Substitutions in a nanobody against ThiS

The target is the bacterial sulfur carrier protein ThiS: MEIVVNGRPQAVPDESTLLDVLRSLSIDPSRVAIELNEEIVRKADWENTRLTSGARLEIVHFVGGGLR

The starting binder is a nanobody, numbered sequentially along its chain: QVQLQESGGGLVQAGGSLRLSCTTSGFTRSTKILSWFRQAPGEEREFVGAIVWQIGLTDYADSVEGRFTISRDNAKNTFYLQMNSLKTEDTAVYYCARTIRLSSGYGRPEVYDVWGQGTQVTVSS

Predicted starting complex, target first:
Amino acid sequence: MEIVVNGRPQAVPDESTLLDVLRSLSIDPSRVAIELNEEIVRKADWENTRLTSGARLEIVHFVGGGLR
Amino acid sequence: QVQLQESGGGLVQAGGSLRLSCTTSGFTRSTKILSWFRQAPGEEREFVGAIVWQIGLTDYADSVEGRFTISRDNAKNTFYLQMNSLKTEDTAVYYCARTIRLSSGYGRPEVYDVWGQGTQVTVSS
């Protein structure tokens, strides 16, 4: 299936969870905030959040020092 | 309408502590990031720190990391800047600000659409 990550198309396996997508993109979960379809998803919910085709993810890294 | 009001500024000796508050009226679920900025005379507004409101994730400018802490009280629609180990270079007008965008540009003033009027912090030697 296809989803949109930070405005770019991304092919992912059917039945992928939010956590599966983060792992496939090698994203460090400790310093990110994530929106699924404009709603923030708490880290505790990532493993149990299944994605559907056309889902929109916004992934923002909070790196030390602000504008790094 | 959303409004922000800072309080808690004042005169403090170097090495001292001060806690600023930013209280919102009309604070909404649409708010994504709340931040503190500061501005010394003749300087541009400088990022101090941010919190992602819904999840509590924080970030700080290198110059204040380890000395300043942002926290939130959901019941009071208020977030705080705890300032410890204050230095004379921390002297500035401190502003709170908010955005409805989850943005990697959270350290830039232009990302923010609502600002408080500012509170003066003066650190004496």
């Amino acid at each position: 299936m296809e989803i949109v990550v930070n405005g770019r198309p991304q092919a992912v396996p059917d039945e992928s969870t939010l956590l599966d997508v983060l792992r496939s993109l090698s994203i460090d979960p400790s310093r990110v905030a994530i929106e699924l379809n404009e709603e923030i998803v708490r880290k505790a919910d990532w493993e149990n959040t299944r994605l559907t085709s056309g889902a929109r993810l916004e992934i923002v890294h909070f790196v030390g020092g602000g504008l790094r | 309408q959303v409004q922000l009001q800072e309080s808690g500024g004042g005169l403090v000796q170097a090495g001292g502590s001060l806690r600023l508050s930013c209280t919102t009226s009309g604070f909404t679920r649409s708010t994504k990031i709340l931040s503190w900025f500061r501005q010394a005379p003749g300087e541009e507004r400088e990022f101090v720190g941010a919190i992602v409101w819904q999840i509590g994730l924080t970030d700080y400018a290198d110059s204040v990391e380890g000395r300043f802490t942002i926290s939130r009280d959901n019941a009071k629609n208020t977030f705080y800047l705890q300032m410890n180990s204050l230095k004379t270079e921390d002297t500035a007008v401190y502003y709170c600000a908010r955005t409805i965008r989850l943005s990697s540009g959270y350290g830039r003033p232009e990302v923010y659409d609502v600002w408080g009027q500012g509170t003066q912090v003066t650190v004496s030697s």

Every structure and binding verdict here is a prediction drawn from a computed model, not a measurement.

Problem 1. The starting design is the first reference. Binder S104 only grazes target V60 and L67. After S104H, does the binder attach better?

Solution. No, it is predicted to attach about as before. Histidine rests on target V60 and hydrogen-bonds to the H61 backbone, but binder D59 loses its bond to target G65, perhaps cancelling the gain. The reference stays.

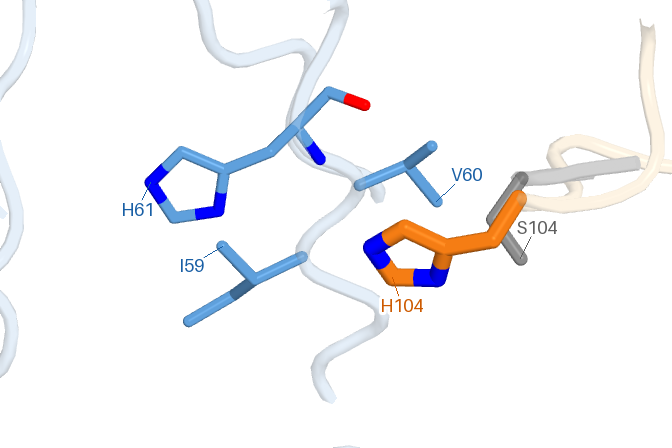
S104H beside target I59, V60 and H61, with the old side chain gray, the new one orange and target residues blue. The close-ups each come from a single predicted structure, whose polar contacts are dashed; the text goes by what most predictions agree on, which may be fewer bonds.

Problem 2. Binder S103, in CDR3, brushes target V60. Is S103P neutral for binding?

Solution. Yes, it is predicted to be neutral, and is not kept. Proline also hardly reaches V60, and contact shifts elsewhere bring no net benefit.

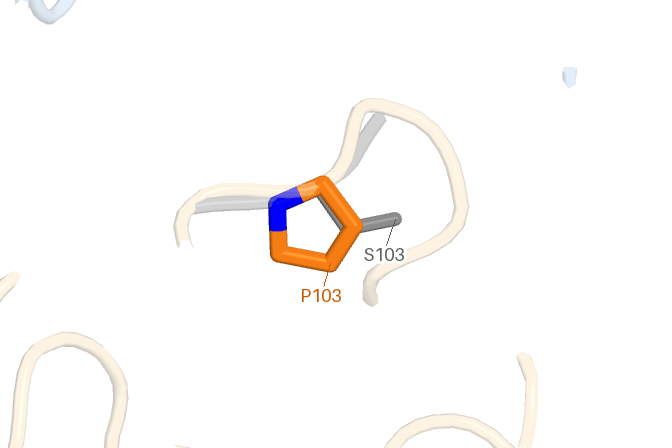
S103P, with no target residue near enough to draw.

Problem 3. Binder Y106, in CDR3, lies against target F62 and G66 and hydrogen-bonds to the V63 backbone. Would Y106L improve the binder?

Solution. Probably not; it looks worse. Leucine keeps the packing and adds a backbone bond to target G66, but has no hydroxyl for V63, which may explain the loss.

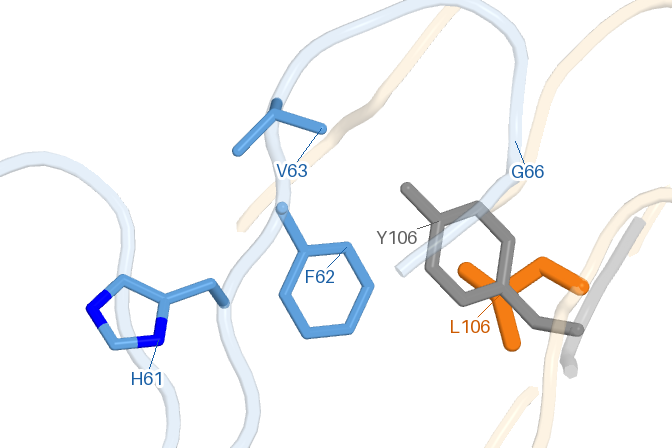
Y106L beside target H61, F62, V63 and G66.

Problem 4. Y106A removes that same ring from target F62 and G66. Does the binder then attach better?

Solution. No, it is predicted to attach less well. Alanine scarcely reaches target G66, and binder I33 and L102 also lose target F62. The tyrosine may help seat its neighbors.

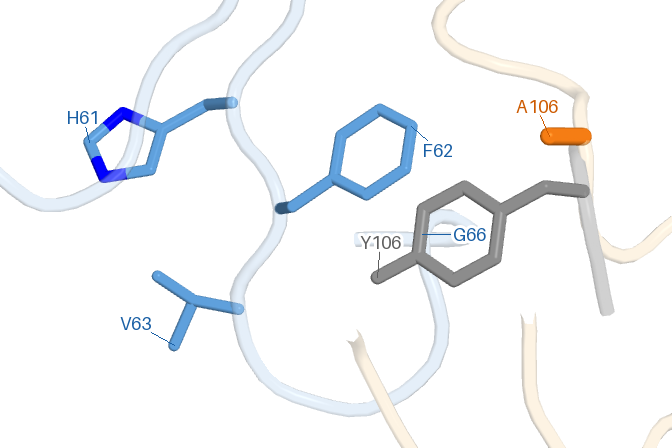
Y106A beside target H61, F62, V63 and G66.

Problem 5. Binder L57, in CDR2, sits against target R31, V32 and F62. Is L57E a neutral substitution?

Solution. No, it is predicted to be detrimental. The model yields no reliable pose, so the new contacts are unknown. A carboxylate plausibly suits this largely nonpolar spot poorly, despite target R31 nearby.

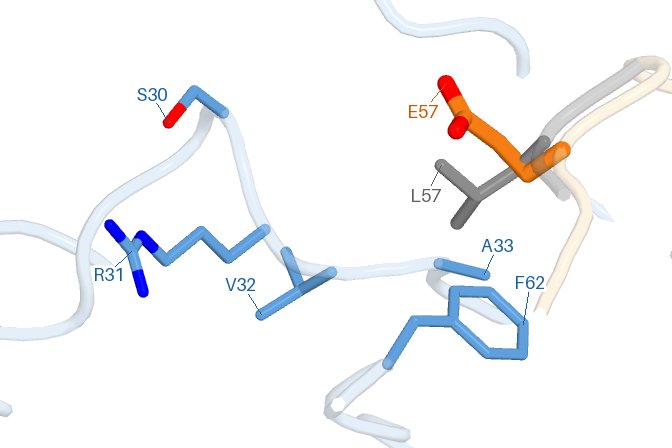
L57E beside target R31, V32, A33 and F62.

Problem 6. Binder D59, in CDR2, forms a salt bridge with target R31, touches G64 and hydrogen-bonds to the G65 backbone. Would D59L make the binder better?

Solution. Probably not; it looks worse, and the binder cannot be placed with confidence. Leucine's side chain can form neither salt bridges nor hydrogen bonds, a likely cost here.

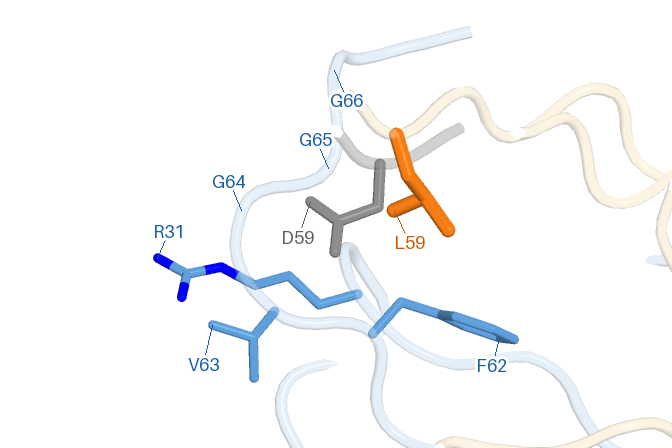
D59L beside target R31 and F62 through G66.

Problem 7. Binder L102, in CDR3, covers target A33, I34, E35, V60 and F62. Is attachment better after L102F?

Solution. No, predicted attachment is about the same, so leucine stays. The larger ring reaches target I40 and E58 but leaves F62. Binder V52 also loses target A33, and binder D59 its salt bridge, so the gains and losses may balance.

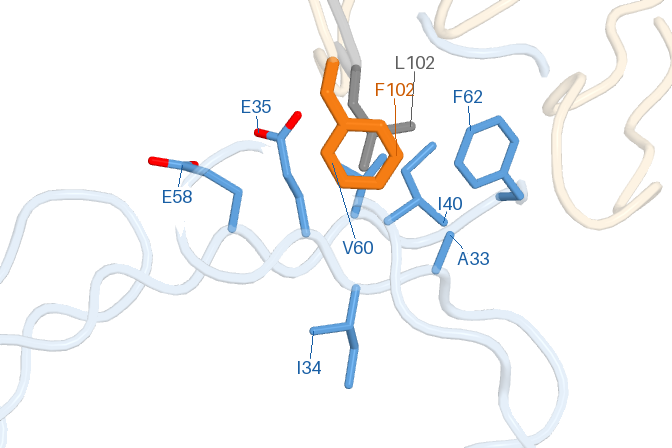
L102F among target A33, E35, I40, E58, V60 and F62.

Problem 8. Binder G105, in CDR3, has no lasting contact with the target. Is G105I neutral for binding?

Solution. No, it is predicted to be beneficial, and this design becomes the reference. Isoleucine only skims target G66, L67 and R68, while binder D59 loses its salt bridge to target R31. These contacts do not explain the gain, though replacing flexible glycine might steady the loop.

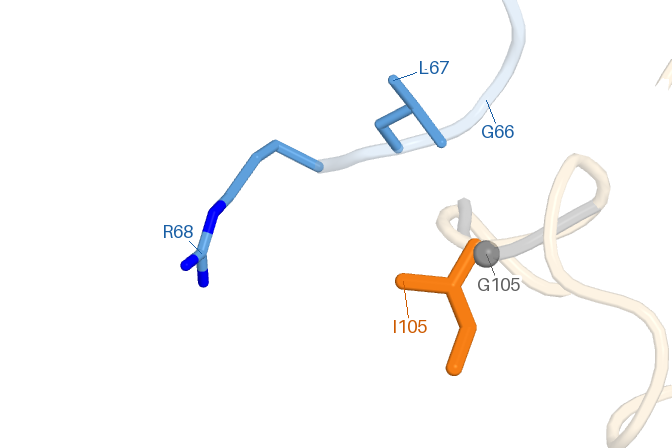
G105I beside target G66, L67 and R68.

Problem 9. Binder S104 now lightly touches target V60, G66, L67 and R68. Would S104Y improve the binder?

Solution. Probably not; it looks worse. Tyrosine leans on target R68, and binder D59 regains its salt bridge, so the contacts offer no clear reason for the decline.

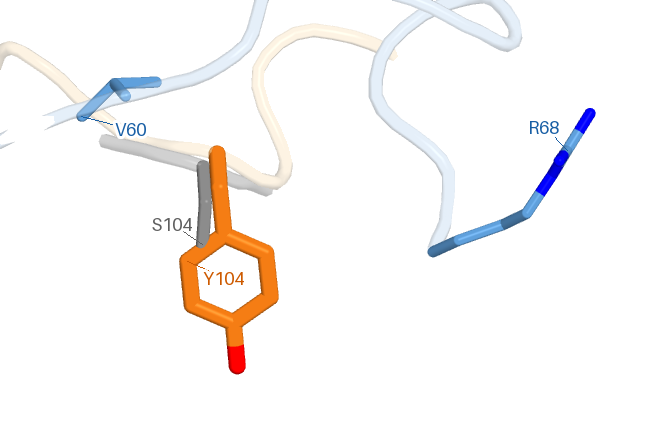
S104Y beside target V60 and R68.

Problem 10. Binder Y106 now rests on target F62, G65 and G66 and hydrogen-bonds to the V63 and G66 backbones. Does the binder attach better after Y106G?

Solution. No, it is predicted to attach far less well. Glycine merely brushes target G66 and L67, and binder I33 loses target F62. New contacts from binder F47 and D59 apparently cannot replace the ring and its hydroxyl.

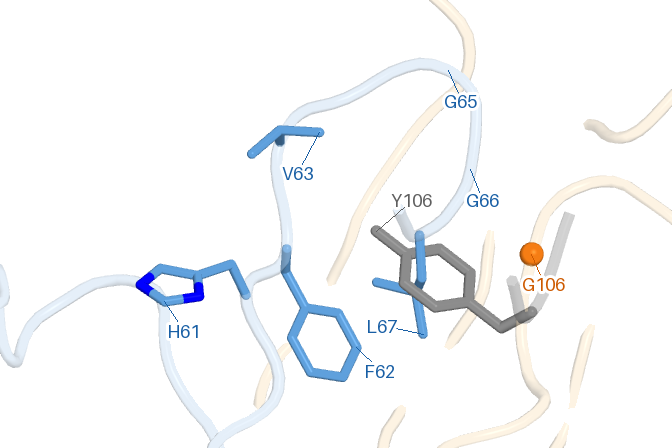
Y106G beside target F62, V63, G65, G66 and L67.

Problem 11. Binder G107 shares a backbone hydrogen bond with target G66. Is G107S a neutral change?

Solution. No, the prediction is that it harms binding. Serine bonds to the target G65 backbone instead, and binder Y106 loses its backbone bond with target G66. Binder S104 and R108 gain contacts, but the rearranged loop may fit less well overall.

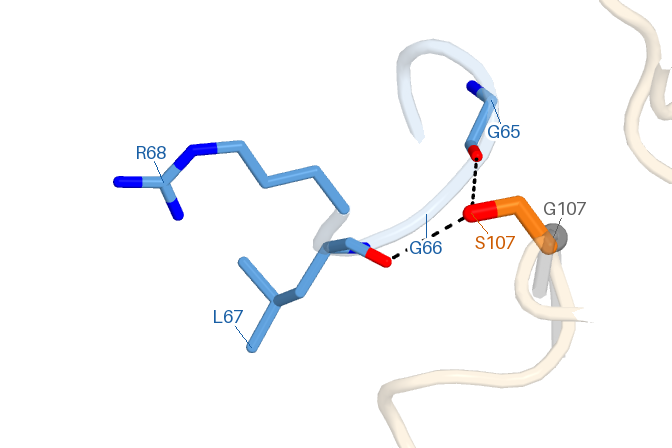
G107S beside target G65 through R68.

Problem 12. Y106W enlarges the binder ring that lies on target F62, G65 and G66 and bonds to V63. Would it make the binder better?

Solution. Probably not; it looks far worse, with no dependable pose. Tryptophan is bulkier and lacks the hydroxyl, which suggests that being aromatic is not enough here.

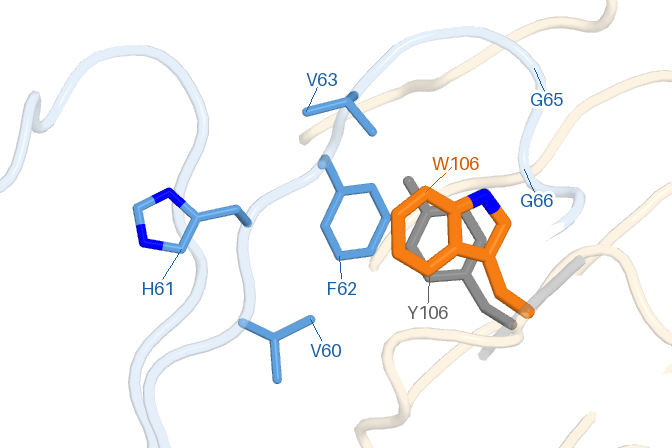
Y106W beside target V60, F62, V63, G65 and G66.

Problem 13. Binder I105 makes only glancing contact with target G66, L67 and R68. After I105Y, does the binder attach better?

Solution. Yes, it is predicted to attach better, and this design becomes the reference. Tyrosine settles against target L67 and R68, and binder S104 gains packing and a backbone bond with target L67, although binder Y106 and G107 lose their backbone pairing with target G66. A broad, flat ring probably suits the leucine and the long arginine side chain.

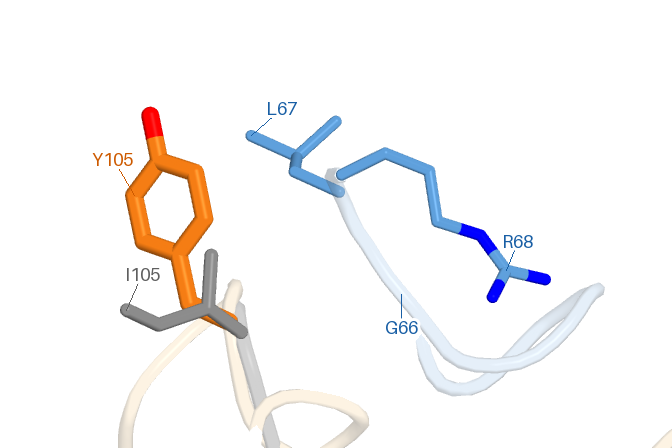
I105Y beside target G66, L67 and R68.

Problem 14. In this reference, binder Y106 touches target V60, F62, G65 and G66 and bonds to the V63 and G66 backbones. Is Y106A neutral here?

Solution. No, it is predicted to be highly detrimental. Alanine holds no stable contact, and binder S104 and Y105 both let go of target L67. Their grip on the target's tail seems to depend on binder Y106.

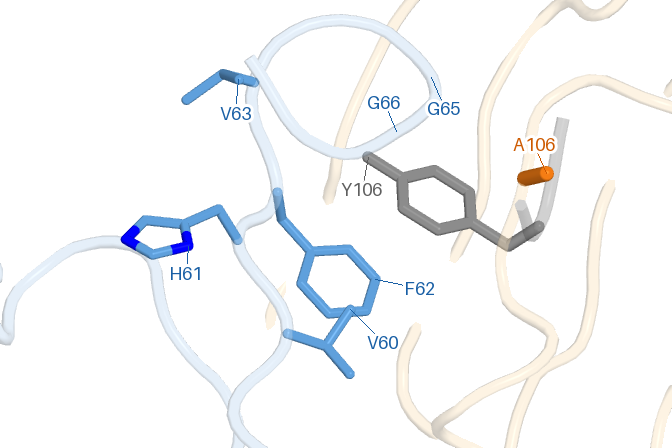
Y106A beside target V60, F62, V63, G65 and G66.

Problem 15. Y106N puts a small polar amide in place of the ring between target V60, F62 and the tail. Would it improve the binder?

Solution. Probably not; it looks far worse. Asparagine only grazes target G66 and L67, and binder S104 loses its backbone bond to target L67. The amide can form hydrogen bonds, but is probably too short to reach tyrosine's partners.

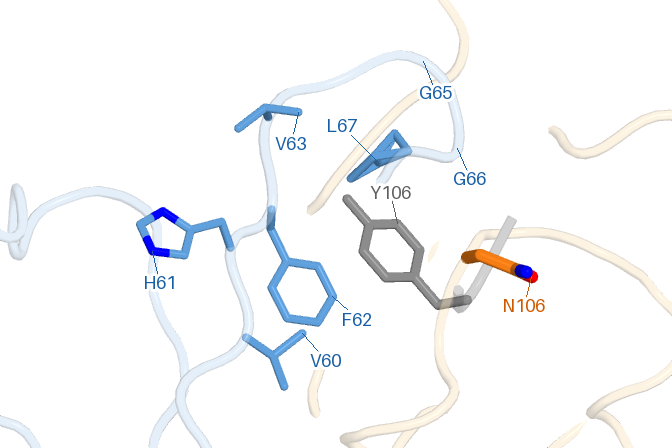
Y106N beside target V60, F62, V63, G66 and L67.

Problem 16. Binder V52, in CDR2, nestles against target A33 and F62. Is attachment better after V52P?

Solution. No, it is predicted to be weaker. Proline keeps target F62 but loses A33, while binder I55 and L57 lose target R42 and A33, respectively. Its constrained backbone may distort CDR2.

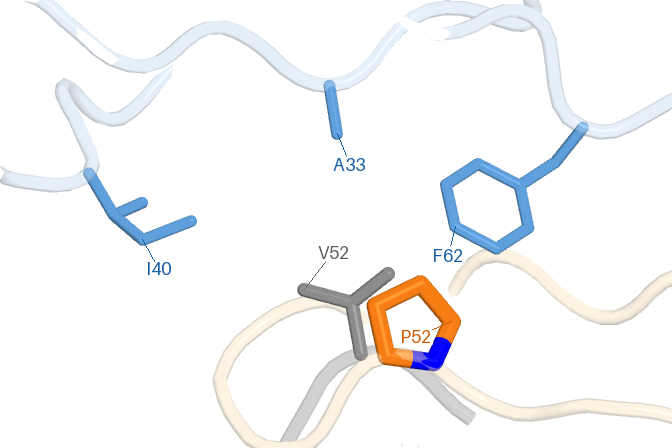
V52P beside target A33, I40 and F62.

Problem 17. Binder I33, in CDR1, presses on target F62. Is I33R neutral for binding?

Solution. No, it is predicted to be very harmful. No trustworthy pose emerges, but a long, charged side chain probably fits badly against this nonpolar ring.

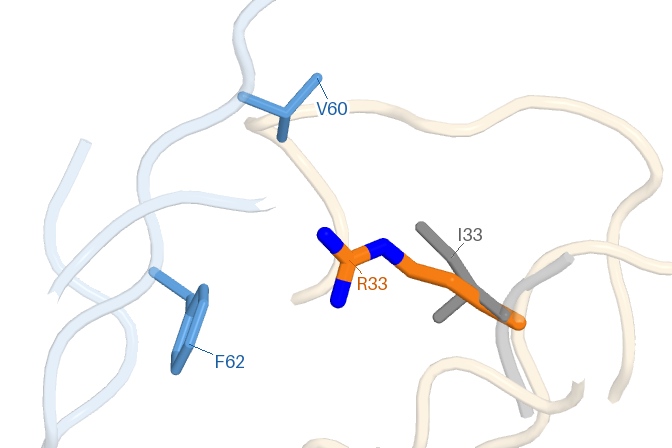
I33R beside target V60 and F62.

The best design comes from trial 13. It differs from the start only by G105Y, reached through isoleucine, and is predicted to bind far better, with a confidently modelled interface.

Its sequence is: QVQLQESGGGLVQAGGSLRLSCTTSGFTRSTKILSWFRQAPGEEREFVGAIVWQIGLTDYADSVEGRFTISRDNAKNTFYLQMNSLKTEDTAVYYCARTIRLSSYYGRPEVYDVWGQGTQVTVSS

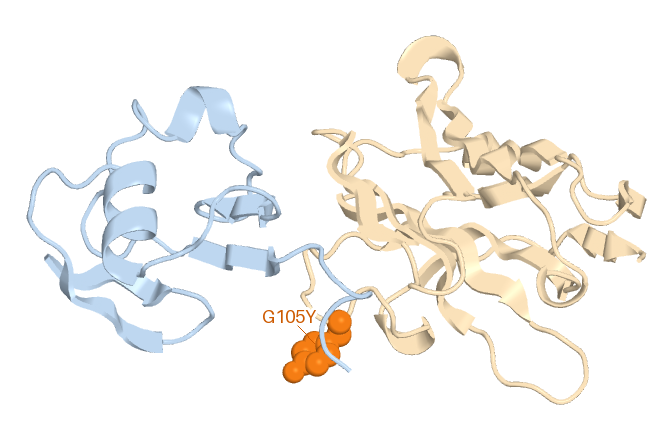
The final complex, with the target pale blue, the binder pale orange and the G105Y side chain as orange spheres.

The predictions favor a binder that surrounds target F62 and nearby A33 and V60 with nonpolar side chains, here binder I33, V52, L57 and L102. Phenylalanine is tolerated at 102. At the edge of this patch, binder K32 pairs with target E35, though no trial tests its value.

Along the target's tail, the predictions favor tyrosine at binder 106, combining ring packing with hydrogen bonds to the target backbone, and tyrosine at 105, against target L67 and R68. They also favor keeping the binder's hydrogen-bonding D59 and small G107. In the binder, they argue against replacing Y106, against charge at 33 or 57, and against proline at 52, leucine at 59, tyrosine at 104 and serine at 107.